User: How does this starting nanobody sit on its target, a bacterial four helix bundle protein?

Nanobody: QLQLVESGGGLVQAGGSMRLSCAASRNFPFMSMGWHRQAPGKQRELVAKIVGFVEIYADSVKGRFTISRDNTKNTVYLQMNSLKVEDTAVYYCAARAEDGLTYYWGQGTQVTVSS

Target: MKVRTYRDLEVWQVAYALCRQVYEASRGFPKEEVYGLTAQVRHAAISVPSNIAEGMGRRSTAEFIRSLRIAYGSNSELETQLLLARDLGYIAAEDYTRLEQGAASVERMLSALLVALQRRTQKRTEPAPTTGLPDHRRNMQ

This is the structural model for those sequences.
């Protein structure tokens, strides 16, 4: 288990911050949503960083890719629920814009990481390029 | 080849302020940009970085340093206030490529805080 290594992933850091912001924004949702949209949006928001962390703990690139795809799906679910929350008037437009920008950043980061990892799987017999990075924790190679 | 170029370093008295800049040599989509520092005899440590919309600071600089980014110029800034002698170090700009795996480093700029 490499708990500290997932905290070094920038996509995890953004997803975790977004999760906190979703909790803050959803505090103002109507009380009738406690077991409805409030619970659903919080569950989706938690799922994103949780699946990234779980995948980082795996011993194979293929299993890491699978967990990242689950995180990607949860992030898309979150985007839908945030849009609905705005349209129902539960969050102000400014807050929605910030949350949407966060989810879009997570989506782009997950997409880029997935593409890079899939290329490594397809080029198993060739060494991964080394760019002279001083980061000792390139454990996703 | 893509390069990160730091500027703004130099000598400053304790309690003073300084602003560092780091610009990419060409337009490039970075996932993150930020600053690390290395004091003599010490290991390089994170100072501050921007990842998406998230600003991350080392505990030792919170409240004193502010990181900001100008996406139109591919430039990141570090505003350093209330400088201490302990802030003396070579400050390196760092950026992570959009693939999440490739990291770029600048050559560093010296910051010296005198008492």
């Amino acid at each position: 288990m490499k708990v500290r290594t997932y905290r070094d992933l920038e996509v995890w850091q953004v997803a975790y911050a977004l999760c906190r912001q979703v909790y803050e924004a959803s505090r103002g949702f109507p009380k009738e949503e406690v077991y409805g949209l409030t619970a659903q949006v919080r569950h989706a928001a938690i799922s994103v960083p949780s699946n990234i962390a779980e995948g980082m703990g795996r011993r194979s690139t293929a299993e890491f890719i699978r967990s990242l795809r689950i995180a990607y799906g949860s992030n898309s679910e979150l985007e839908t629920q945030l849009l609905l929350a705005r349209d129902l008037g539960y969050i102000a437009a400014e807050d929605y814009t910030r949350l949407e920008q966060g989810a879009a950043s997570v989506e782009r980061m997950l997409s880029a990481l997935l593409v890079a990892l899939q290329r490594r799987t397809q080029k198993r017999t060739e060494p991964a390029p080394t760019t002279g990075l001083p980061d000792h924790r390139r454990n996703m190679q | 080849q893509l390069q990160l170029v730091e500027s703004g370093g130099g000598l400053v008295q304790a309690g003073g302020s300084m602003r560092l800049s780091c610009a990419a040599s060409r337009n490039f989509p970075f996932m993150s940009m930020g600053w690390h520092r290395q004091a003599p005899g010490k290991q390089r440590e994170l100072v501050a970085k921007i990842v998406g919309f998230v600003e991350i600071y080392a505990d030792s600089v919170k409240g004193r340093f502010t990181i900001s980014r100008d996406n139109t110029k591919n430039t990141v800034y570090l505003q350093m206030n209330s400088l201490k002698v302990e802030d003396t170090a070579v400050y390196y700009c760092a950026a992570r490529a959009e693939d999440g795996l490739t990291y770029y480093w600048g050559q560093g700029t010296q910051v010296t805080v005198s008492s």

Expert: Every structure and outcome here is a model's prediction, not an experimental finding. Numbering is sequential along each chain, without an antibody scheme.

The nanobody's S32 hydrogen-bonds to target E10, while its K49 and R96 form salt bridges with that glutamate. Its CDR2 residues V51, F53, V54 and I56 cover a helical surface including target Q13, V14, A17 and G102. In CDR1, M31 meets target M109, and in CDR3, L101 meets target L113 and M140.

User: What do the nanobody swaps S32Y+D99T do?

Expert: S32 bonds to target E10, while D99 grazes target A112, L113 and A116. This design is expected to be a far weaker binder than the start, which remains our reference, the best so far. No reliable pose emerges; tyrosine may be too bulky beside E10.

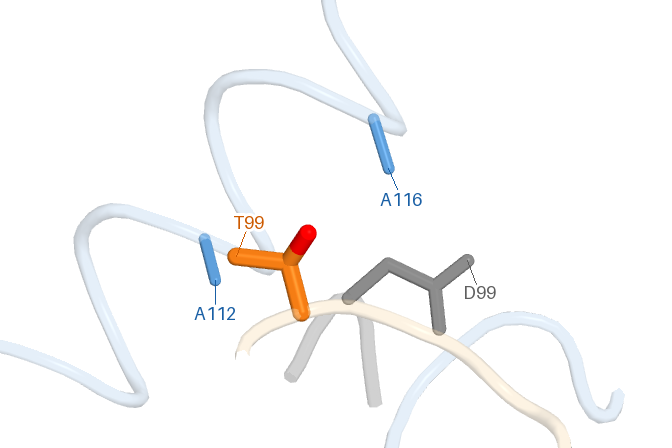
D99T near target A112 and A116, with the old side chain gray, the new one orange and target residues blue. Each close-up shows one of several predicted models, with close polar atoms joined by dashes; a bond that most other predictions lack is treated as absent in the text.

User: And S32K+Y103F?

Expert: Both old residues reach target E10, Y103 only faintly. A far weaker binder is expected, with no dependable placement. Despite its complementary charge, lysine may not fit where serine does.

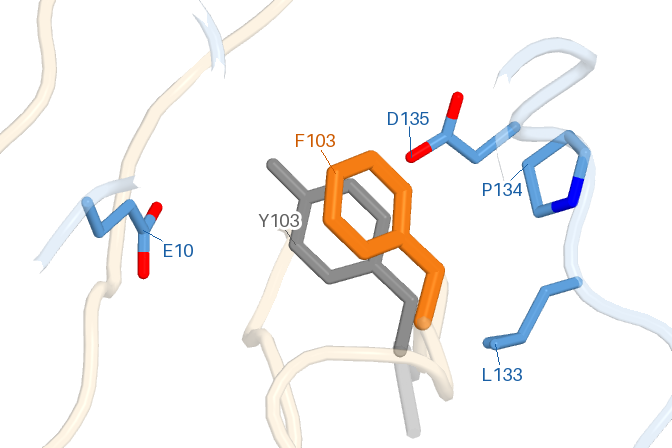
Y103F, laid onto the reference pose, with target E10, L133, P134 and D135.

User: What about D99V+T102Y?

Expert: D99 skims the target around A112, and T102 has no lasting contact. The design is expected to be a weaker binder. Its pose is too uncertain to show why.

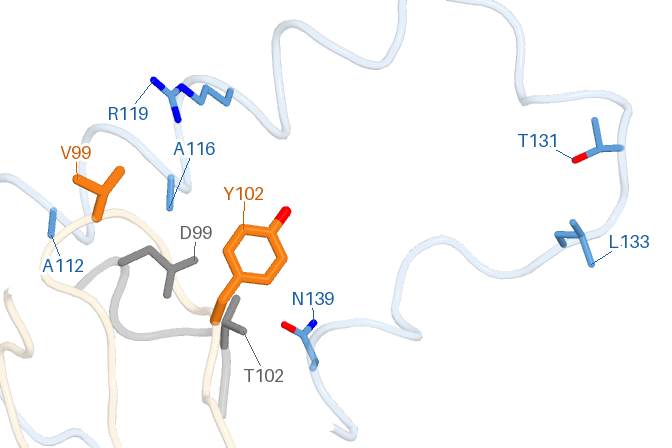
D99V+T102Y with target A112, A116, R119 and L133.

User: And T102Y+Y103F?

Expert: Of these CDR3 residues, only Y103 brushes the target, at E10. The expectation is a weaker binder. Their contacts are unchanged and don't explain the loss.

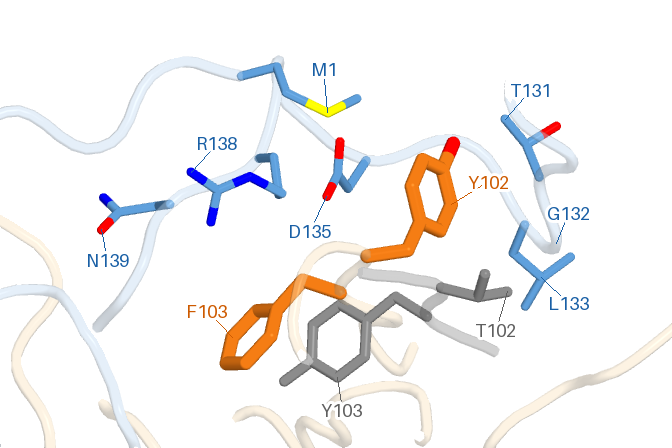
T102Y+Y103F with target T131, L133, D135 and R138.

User: How does G52V+D99G fare?

Expert: G52, in CDR2, lightly touches target S105 and M109, and D99 sits loosely near target A112. This is expected to be a stronger binder and becomes the reference. The pose shifts: V52 rests against target V14 and S105, F53 gains target A17, G99 grazes A112, and R96 stops packing against target E10. Valine plausibly fills space that glycine leaves empty, though either swap could be responsible.

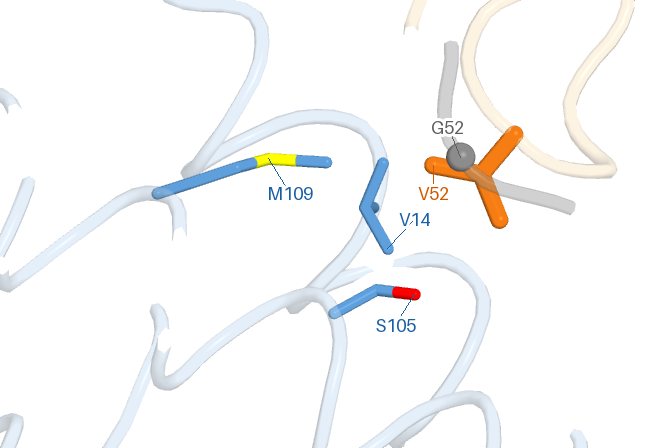
G52V with target V14, S105 and M109.

User: What happens with V54W+L101D?

Expert: V54 lies against target V14, while L101 now just reaches target A112 and A116. A much weaker binder is expected, without a trustworthy pose. Tryptophan may crowd the helix, and aspartate may suit those nonpolar alanines poorly.

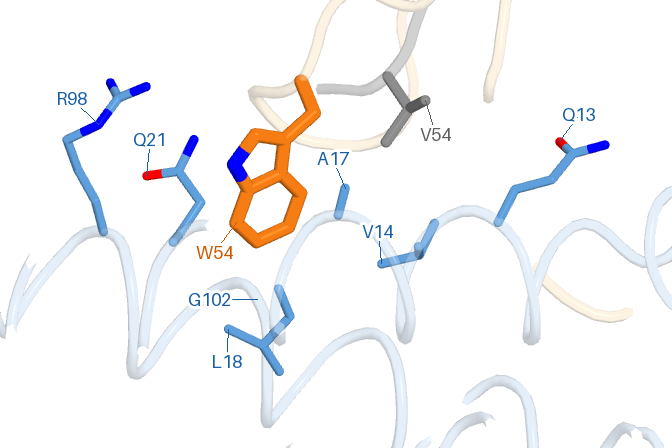
V54W with target Q13, V14, A17 and L18.

User: And K49N+V51L?

Expert: K49 makes a salt bridge with target E10, and V51 nestles against target E10 and V14. The pair is expected to give a far weaker binder, which cannot be placed reliably. Losing the positive charge probably hurts, and leucine may overfill valine's space.

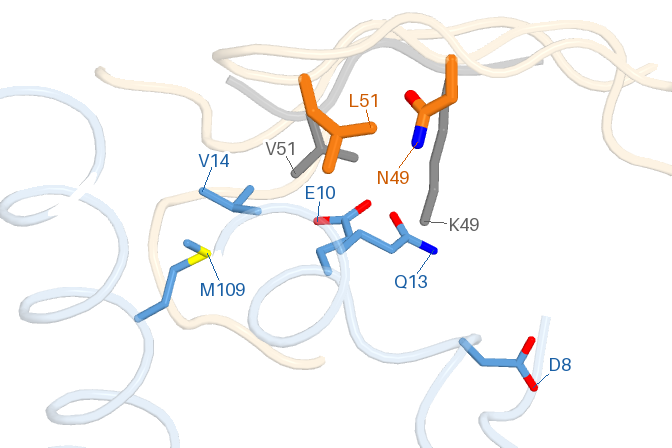
K49N+V51L with target D8, E10, V14 and M109.

User: What about E98T+Y103T?

Expert: In the current reference, E98 forms a salt bridge with target R108, and Y103 hydrogen-bonds to target E10. This design is expected to bind about as well, so the reference stays. T98 hardly reaches R108 and T103 has no steady partner, suggesting that both polar links are dispensable.

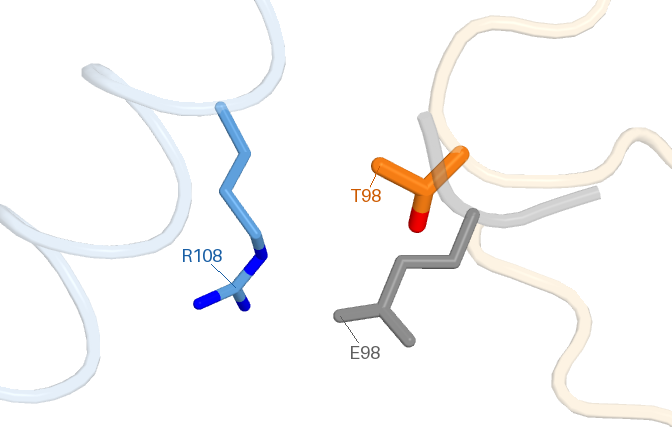
E98T with target R108.

User: And M31Q+E98D?

Expert: M31 leans on target M109, and E98 pairs with target R108. A stronger binder is expected, and both swaps join the reference. Q31 keeps the M109 contact and adds a hydrogen bond to target E10, while D98 only brushes target A112. Glutamine, similar in length to methionine but able to donate hydrogen bonds, may explain the gain, although its effect isn't isolated.

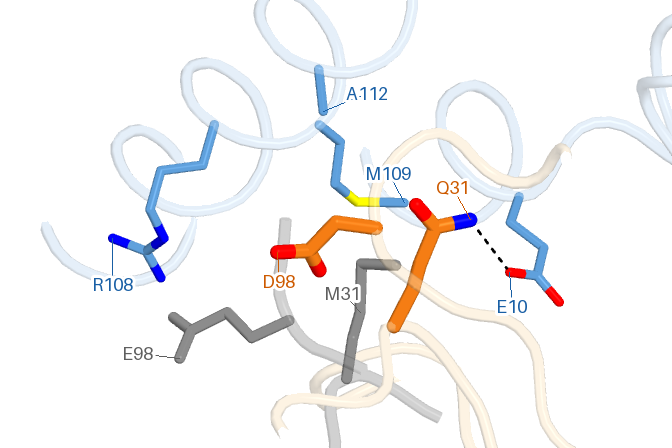
M31Q+E98D with target E10, R108, M109 and A112.

User: How about I56N+L101W?

Expert: I56 presses on target Q13, and L101 on target A116. The result is expected to be a far weaker binder. Both new residues make only glancing contact, and the nanobody shifts. It picks up packing at target L18, Q13 and R108, but loses S32's bond to target E10 and V54's contact with target A17. The new packing apparently cannot compensate.

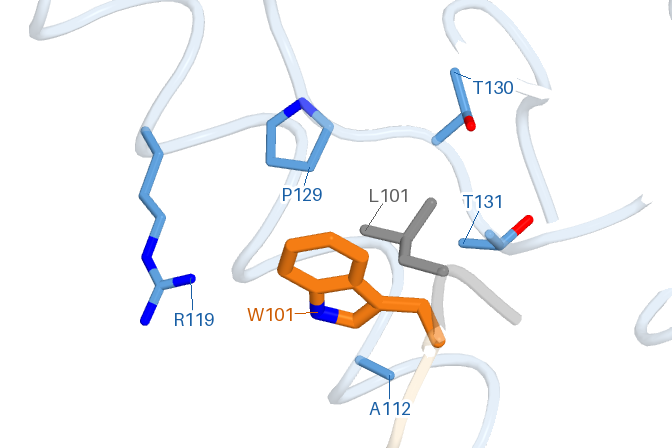
L101W, with the reference laid onto the new pose, near target A112, R119 and T131.

User: What does S32T+R96Y do?

Expert: Both old residues hold target E10, S32 by hydrogen bond and R96 by salt bridge. Expect a much weaker binder, with no convincing pose. Tyrosine removes a positive charge, and threonine's extra methyl may crowd the site; either could upset the grip.

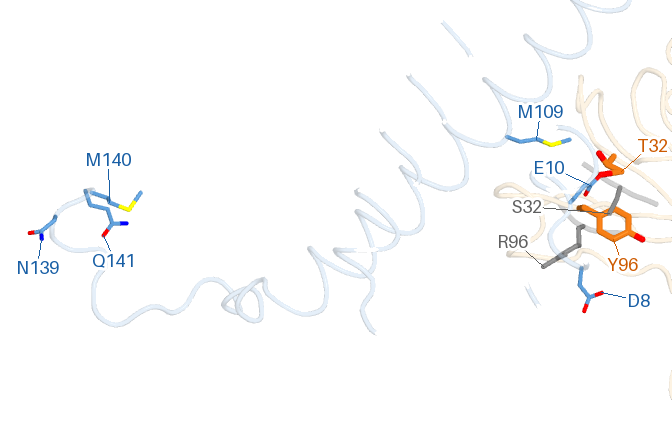
S32T+R96Y with target D8, E10 and M109.

User: And K49V+I56S?

Expert: K49 pairs with target E10, while I56 covers target Q13. This design is expected to be a far weaker binder. Its placement is unresolved, but valine cannot form a salt bridge and serine offers little packing surface, both plausible costs.

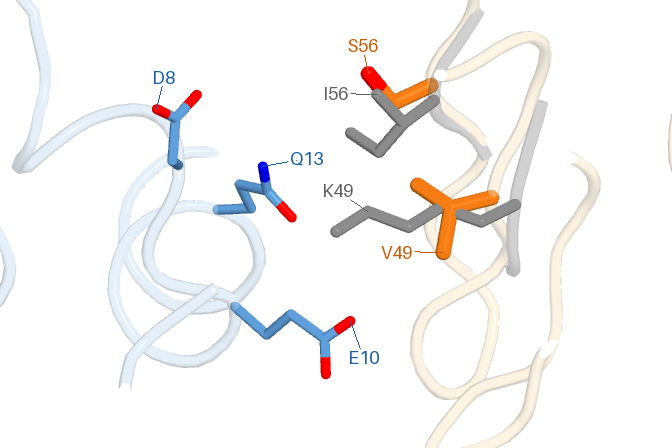
K49V+I56S, laid onto the reference pose, with target D8, E10 and Q13.

User: What about Q31S+L101T?

Expert: Q31 engages target E10 and M109, and L101 meets target A116. Here a weaker binder is expected. S31 scarcely reaches either partner, and T101 settles on target A112. Although D98 gains packing with target R108 and Y103 bonds to E10, the shorter side chains seem to give up more.

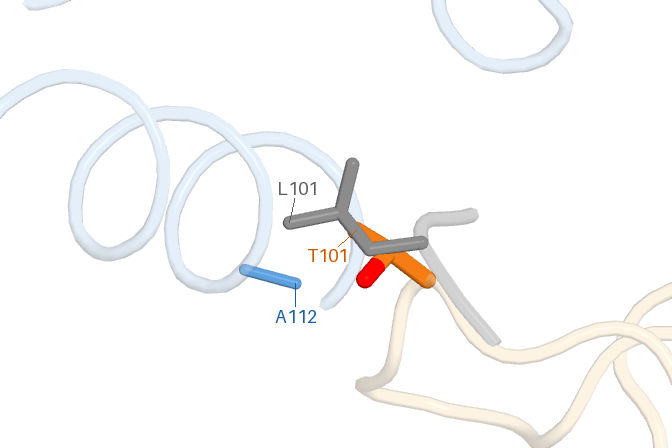
L101T, with the reference laid onto the new pose, beside target A112.

User: And V52P+G100I?

Expert: V52 sits against target V14 and S105; G100 has no regular partner. The swaps are expected to make a weaker binder. P52 contacts target M109 instead, I100 stays unengaged, and V54 loses V14 while F53 gains target L18. Proline may reshape CDR2, loosening its coverage of V14.

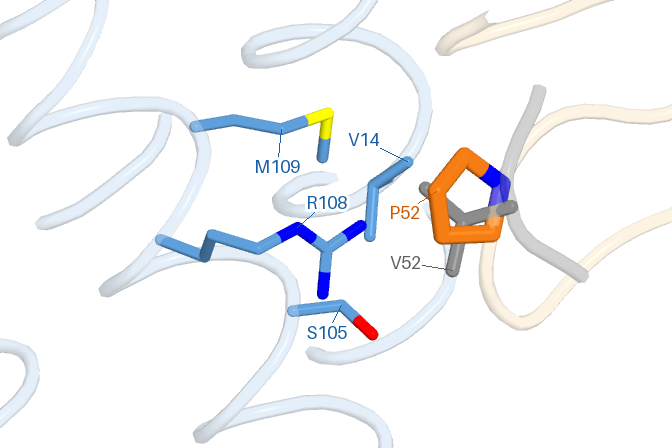
V52P with target V14, S105, R108 and M109.

User: How does G100S+Y103L fare?

Expert: Neither old residue touches the target consistently in this reference. The design is expected to be a stronger binder and becomes the reference. S100 grazes target A112, and L103 grazes target Q141. Such faint contacts don't explain the gain.

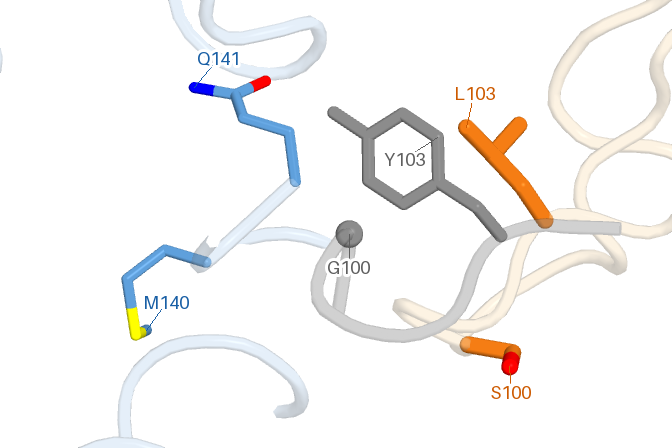
G100S+Y103L with target M140 and Q141.

User: Which design comes out best overall?

Expert: The one carrying M31Q+G52V+E98D+D99G+G100S+Y103L. It is expected to be a far stronger binder than the start, with moderate confidence in its modelled interface.

Its sequence: QLQLVESGGGLVQAGGSMRLSCAASRNFPFQSMGWHRQAPGKQRELVAKIVVFVEIYADSVKGRFTISRDNTKNTVYLQMNSLKVEDTAVYYCAARADGSLTLYWGQGTQVTVSS

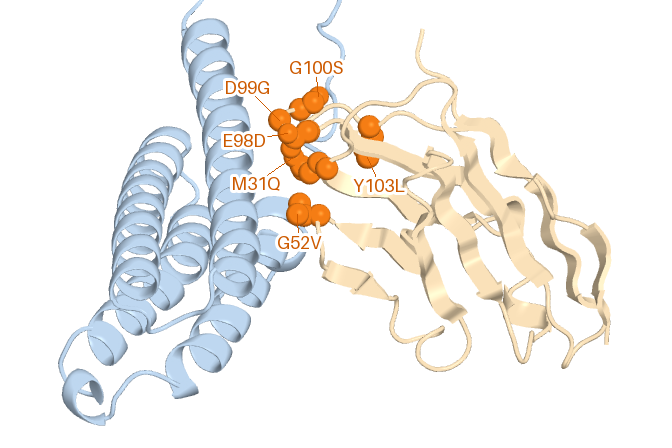
The whole final complex, with the target pale blue, the nanobody pale orange and side chains that differ from the start as orange spheres.

User: What does this target want from a binder?

Expert: The predictions favor surrounding target E10 with hydrogen-bond donors and positive charges: the nanobody's Q31, which also covers target M109, a small S32, and K49 and R96. Every design replacing S32, K49 or R96 is expected to be a far weaker binder, though each carries a second swap.

They also favor a hydrophobic CDR2, with compact V51, V52 and V54 around target V14, aromatic F53 across target V14, A17 and Q21, and I56 on target Q13. In CDR3, L101 suits target L113 and A116. The nanobody's D98 forms a salt bridge with target R108 in the best design, but that link appears optional.

The predictions argue against enlarging nanobody position 32, neutralizing 49 or 96, adding bulk at 51 or 54, placing proline at 52 or tyrosine at 102, and making 56 or 101 polar.